Changing a nanobody against a DUF596 protein

The target is a DUF596 domain-containing protein from Enterobacterales: MLTNEEYKEITGAAELQALDSLWAYSIPDNRSPENFSFSERKEVFFYLLEKLLQEGRIRLAKNGVFLEGKLKEQVEMLRSRFPKNEIEMNDGAWFFYDRCPGGAVWFLPGRPPEWT

The starting nanobody, numbered sequentially rather than by an antibody scheme: QVQLVESGGGLVQAGGSLRLSCAASGFTFSIIFMAWYRQAPGKEREWVAAIWVISGDTRYADSVKGRFTISRDNAKNTVYLQMNSLKPEDTAVYYCNVWKIDEDNEIYQYWGQGTQVTVSA

All structures and binding changes here are computed predictions, not observations.

1. Q: Binder Ile32, Ser55 and Ile101 rest against target Gly56, Glu55 and the Arg59/Phe107 pair, respectively. If Ile32Arg/Ser55Arg/Ile101Thr went into the binder, would the modelled complex be more or less stable?
A: Much less stable, by prediction, with no reliable pose. Two long arginines may crowd the interface, but the changes cannot be judged separately. The start remains the incumbent.

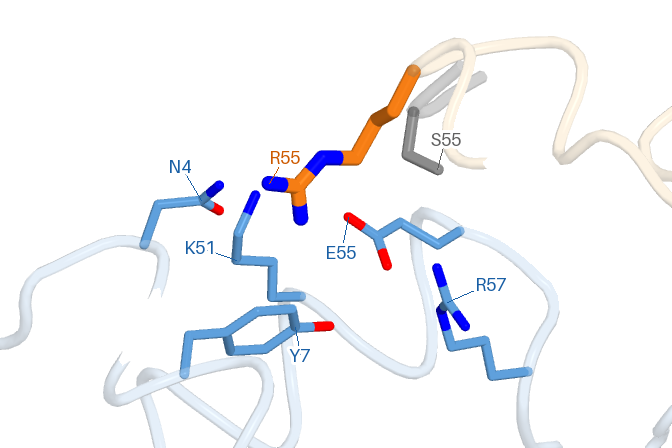
Ser55Arg on the earlier pose near target Glu55 and Arg57, with the old side chain gray, the new orange and target residues blue. The close-ups each come from a single predicted structure, whose polar contacts are dashed; the discussion ignores those that don't recur across predictions.

2. Q: Binder Glu106, in CDR3, has no lasting target contact. Does Glu106Arg make the binder stick better in the model?
A: No, predicted binding stays roughly where it was, and the incumbent stands. Arginine finds no steady partner either, which probably explains why reversing the charge matters so little.

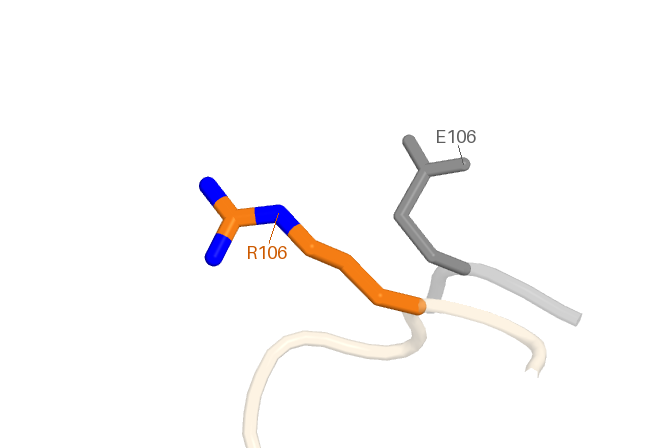
Glu106Arg, with no target residue close enough to draw.

3. Q: Binder Phe33 lies on target Leu108 and Pro109, Trp52 on target Arg57 and Pro109, and Ile101 on target Arg59 and Phe107. How does Phe33Ala/Trp52Tyr/Ile101Val compare with the incumbent in predicted affinity?
A: It falls far short. Tyr52 keeps the old contacts and adds a hydrogen bond to the target's Phe107 backbone, but Ala33 and Val101 only graze target Pro109 and Arg59. Binder Asp57 loses its salt bridge to target Arg57, and binder Asn105 leaves target Phe66. The extra hydrogen bond apparently cannot repay these losses.

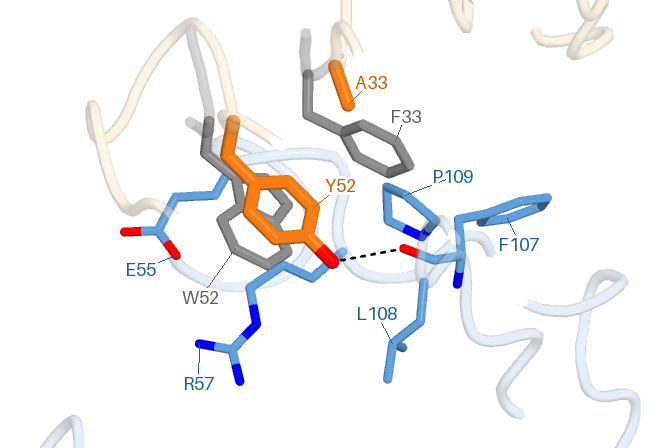
Trp52Tyr and Phe33Ala near target Arg57, Phe107, Leu108 and Pro109.

4. Q: Binder Phe33 covers target Leu108 and Pro109, binder Arg59 forms a salt bridge with target Glu15, and binder Asn105 meets target Phe66 and the Leu67 backbone. Would Phe33His/Arg59Tyr/Asn105Lys make the modelled complex more or less stable?
A: Far less stable, with no dependable pose predicted. Giving up a charge pair while making a hydrophobic contact more polar could account for it.

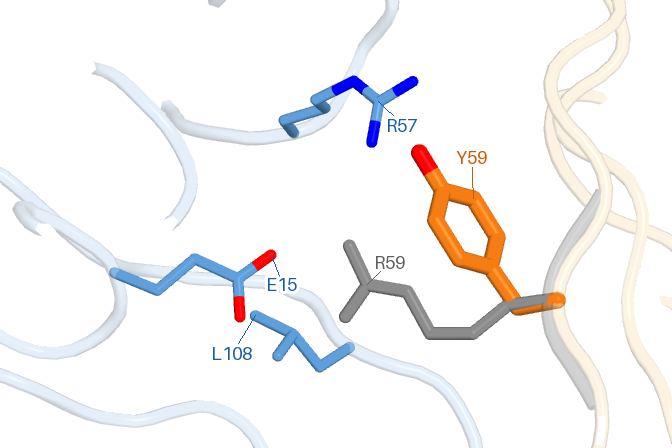
Arg59Tyr on the earlier pose near target Glu15, Arg57 and Leu108.

5. Q: Binder Ile54, in CDR2, just brushes target Gln54. Is Ile54Leu expected to improve binding?
A: No, it makes predicted binding worse, so the incumbent stays. Leucine does settle against target Glu55, and the contacts leave the decline unexplained.

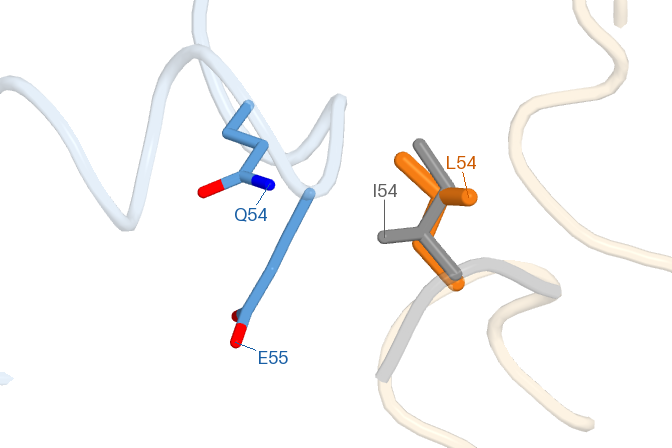
Ile54Leu beside target Gln54 and Glu55.

6. Q: Binder Ile32 touches target Gly56, Asp57 forms salt bridges with target Lys8 and Arg57, and Ile107 lies against target Phe66 and Phe107. How does the computed affinity of Ile32Leu/Asp57Tyr/Ile107Leu compare with the incumbent's?
A: It is far lower, and the pose is uncertain. Removing the acid between two positive target residues is a plausible cause, though the leucines may contribute.

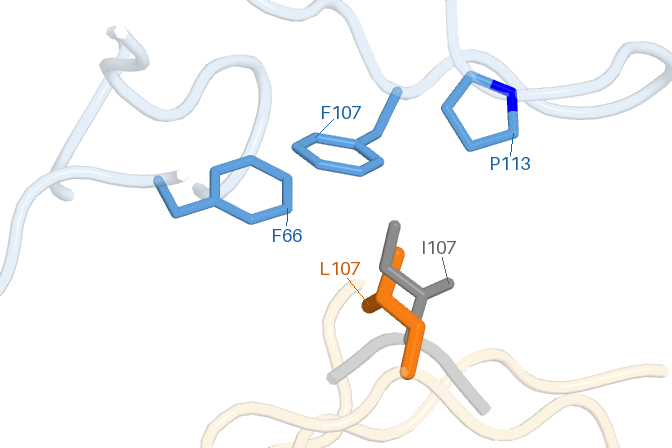
Ile107Leu on the earlier pose near target Phe66, Phe107 and Pro113.

7. Q: Binder Phe33 contacts target Leu108 and Pro109, Ser55 target Glu55, and Ile101 target Arg59 and Phe107. With Phe33Ser/Ser55Tyr/Ile101Val, would the complex be more or less stable in the model?
A: Much less stable, and the model cannot place the binder with confidence. The design shrinks two hydrophobic side chains and enlarges a small one, which may spoil the fit in several places.

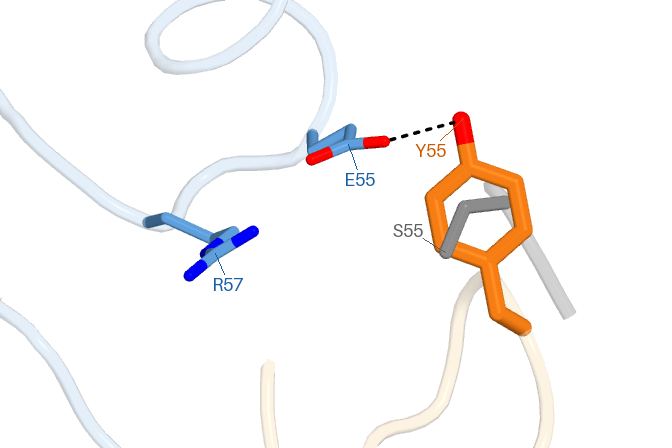
Ser55Tyr near target Glu55 and Arg57.

8. Q: Binder Ile32, in CDR1, sits against target Gly56. Does Ile32Ala make the binder stick better in the model?
A: Yes, it improves predicted binding and becomes the incumbent. Alanine still touches target Gly56. Binder Ile101 gains a backbone hydrogen bond to target Arg59, while binder Asn105 loosens from target Phe66. A methyl group seems enough here, and shedding bulk may let the neighbouring CDR3 settle differently.

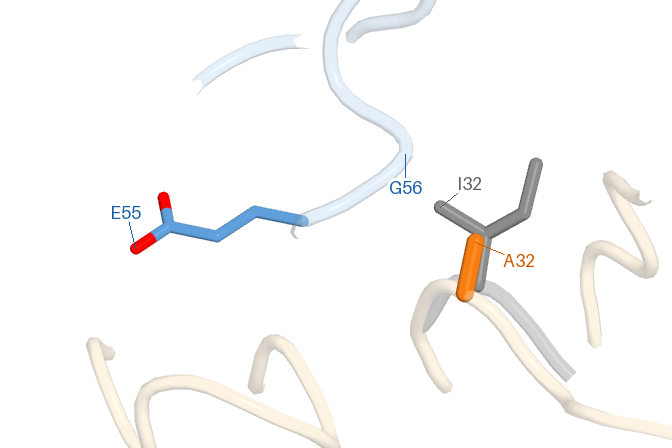
Ile32Ala beside target Glu55 and Gly56.

9. Q: In CDR3, binder Ile101 touches target Arg59 and Phe107, Asn105 skims target Phe66, Leu67 and Glu68, and Gln109 has no steady partner. How does Ile101Leu/Asn105Val/Gln109Glu compare in predicted affinity?
A: It outperforms the incumbent and replaces it. Leu101 keeps the old contacts and also reaches target Gly56, while Val105 and Glu109 make no lasting ones. Binder Trp52 and Glu103 gain hydrogen bonds to the backbones of target Phe107 and Leu71, respectively, and binder Arg59 now meets target Pro109. Leucine's different branching may fit better, but no change is tested alone.

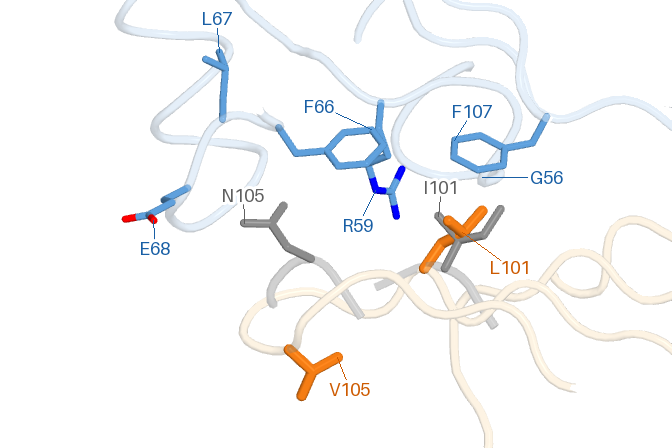
Ile101Leu and Asn105Val near target Gly56, Arg59, Phe66 and Phe107.

10. Q: Binder Trp52 spans target Arg57, Leu108 and Pro109 and hydrogen-bonds to the Phe107 backbone. Binder Ile54 now touches target Glu55, and Glu106 remains unpartnered. Would Trp52Asn/Ile54Leu/Glu106Arg make the modelled complex more or less stable?
A: Far less stable, with no trustworthy pose. Asparagine probably cannot replace the broad indole ring, although the leucine at 54 was also unfavorable alone.

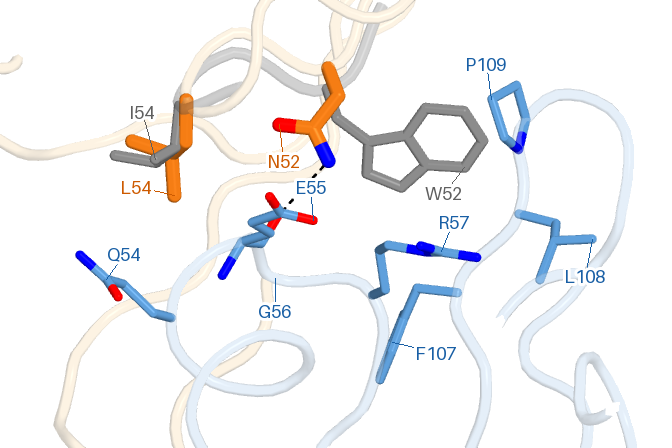
Trp52Asn and Ile54Leu near target Glu55, Arg57, Leu108 and Pro109.

11. Q: Binder Val53 has no steady contact, Ile54 touches target Glu55, and Asp104 forms a salt bridge with target Lys70. Is Val53Pro/Ile54Leu/Asp104Tyr expected to bind better?
A: Yes, predicted binding improves, and this becomes the incumbent. The pose shifts: Pro53 meets target Glu55, Leu54 covers target Gln54 and Glu55, and Tyr104 lies on target Gly69 and Lys70. Binder Trp52 also reaches target Glu55, and binder Ser55 gains a backbone hydrogen bond to target Asn4 and contact with Tyr7. Binder Phe33 lets go of target Phe107 and Leu108, and binder Trp47 of target Gly110. Proline may reshape CDR2 while tyrosine braces CDR3. Since Ile54Leu hurt on its own earlier, its effect may depend on its surroundings.

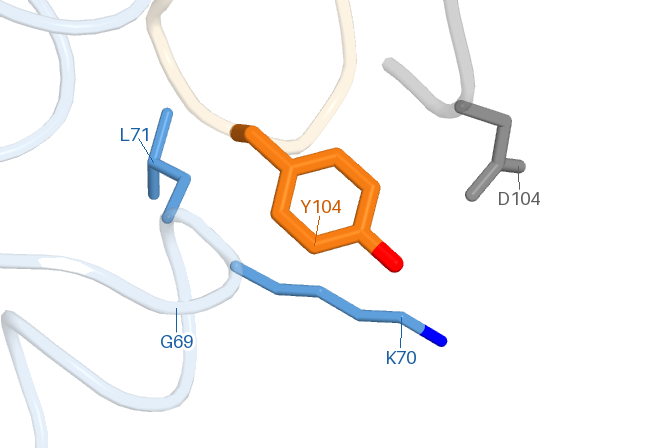
Asp104Tyr near target Gly69, Lys70 and Leu71, with the old binder laid onto the new pose.

12. Q: Binder Ile31 grazes target Gln54, Tyr104 lies on target Gly69 and Lys70, and Glu106 now has a salt bridge to target Arg59. How does Ile31Leu/Tyr104His/Glu106Asp compare with the incumbent in predicted affinity?
A: It falls well short, without a settled pose. Histidine offers a smaller, more polar ring, and aspartate may be too short for the salt bridge.

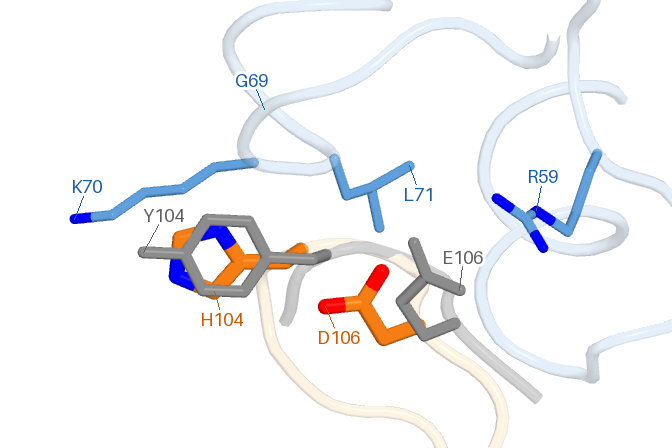
Tyr104His and Glu106Asp near target Arg59, Gly69 and Lys70.

13. Q: Binder Ser55 hydrogen-bonds to target Asn4 and Glu55 and touches Tyr7. Binder Gly56 brushes target Lys8 and Glu55, and Glu106 pairs with target Arg59. Would Ser55Arg/Gly56Glu/Glu106Arg make the computed complex more or less stable?
A: Much less stable, with no convincing pose. Long side chains may crowd the CDR2 turn. Glu106Arg, neutral earlier, would now also set a positive charge against target Arg59.

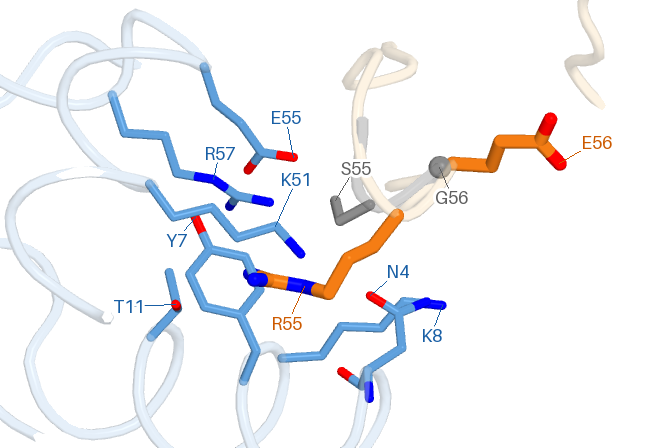
Ser55Arg and Gly56Glu on the earlier pose near target Asn4, Tyr7, Lys8 and Glu55.

14. Q: Binder Tyr104 rests on target Gly69 and Lys70. Does Tyr104Ser make the binder stick better in the model?
A: No, predicted binding is far worse, and the pose becomes unreliable. This single change suggests that a hydroxyl is not enough: the ring probably supplies a flat surface against the glycine and the lysine's hydrocarbon stem.

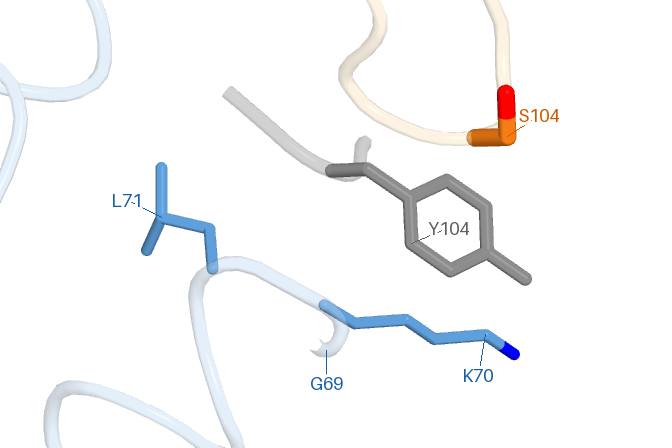
Tyr104Ser on the earlier pose near target Gly69, Lys70 and Leu71.

15. Q: Binder Arg59 pairs with target Glu15, and Tyr104 covers target Gly69 and Lys70. Binder Val105 now nestles against target Leu53 and Leu71, its backbone hydrogen-bonded to target Arg59. How does Arg59Leu/Tyr104Asp/Val105Gly compare with the incumbent in predicted affinity?
A: It falls far below, with no credible placement. A salt bridge and two packing side chains go at once. Aspartate served at 104 before the pose shifted, but may not suit the present arrangement.

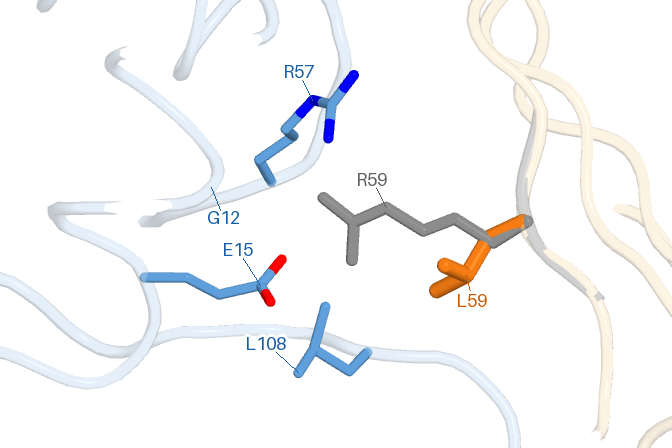
Arg59Leu on the earlier pose near target Gly12, Glu15, Arg57 and Leu108.

16. Q: Binder Ala50, in CDR2, only lightly touches target Pro109. If Ala50Val went in, would the modelled complex be more or less stable?
A: Far less stable, with no firm pose, so the incumbent stays. Valine may crowd the nearby binder aromatics that hold target Pro109, though the contacts do not establish this.

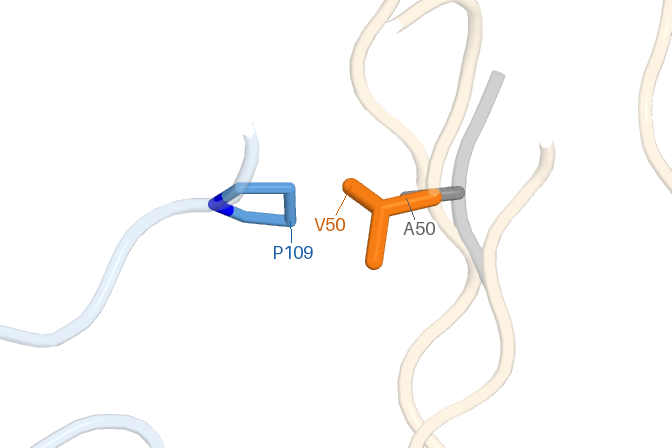
Ala50Val beside target Pro109.

The best overall is design 11, which carries Ile32Ala/Val53Pro/Ile54Leu/Ile101Leu/Asp104Tyr/Asn105Val/Gln109Glu. It is predicted to bind far better than the start, with a confidently modelled interface.

Its sequence: QVQLVESGGGLVQAGGSLRLSCAASGFTFSIAFMAWYRQAPGKEREWVAAIWPLSGDTRYADSVKGRFTISRDNAKNTVYLQMNSLKPEDTAVYYCNVWKLDEYVEIYEYWGQGTQVTVSA

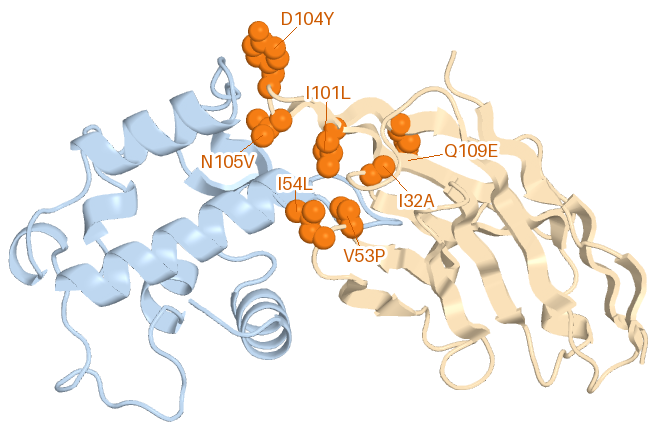
The final complex, with the target pale blue, the binder pale orange and side chains that differ from the start as orange spheres.

What does this target want? The predictions favor aromatic side chains around target Pro109 and Gly110, supplied by binder Phe33, Tyr37, Trp47, Trp52 and Trp99. They favor a CDR2 that fits closely around target Glu55, here with Pro53, Leu54 and a small, hydrogen-bonding Ser55. In CDR3 they favor tyrosine at 104 against target Gly69 and Lys70, with aliphatic residues at 101, 105 and 107 against target Gly56, Leu53/Leu71 and Arg59/Phe107, respectively. Opposite charges complete the modelled interface: binder Asp57, Arg59, Glu103 and Glu106 pair with target Arg57, Glu15, Lys70 and Arg59, in that order.

Single changes argue most directly for keeping alanine at binder positions 32 and 50 and the ring at 104. Combined changes suggest, less firmly, avoiding bulk at 55 and 56, smaller side chains at 33, 52 and 101, and broken charge pairs. Those preferences belong to this pose, since a position with no partner in one design, such as binder 106, can join the interface in another.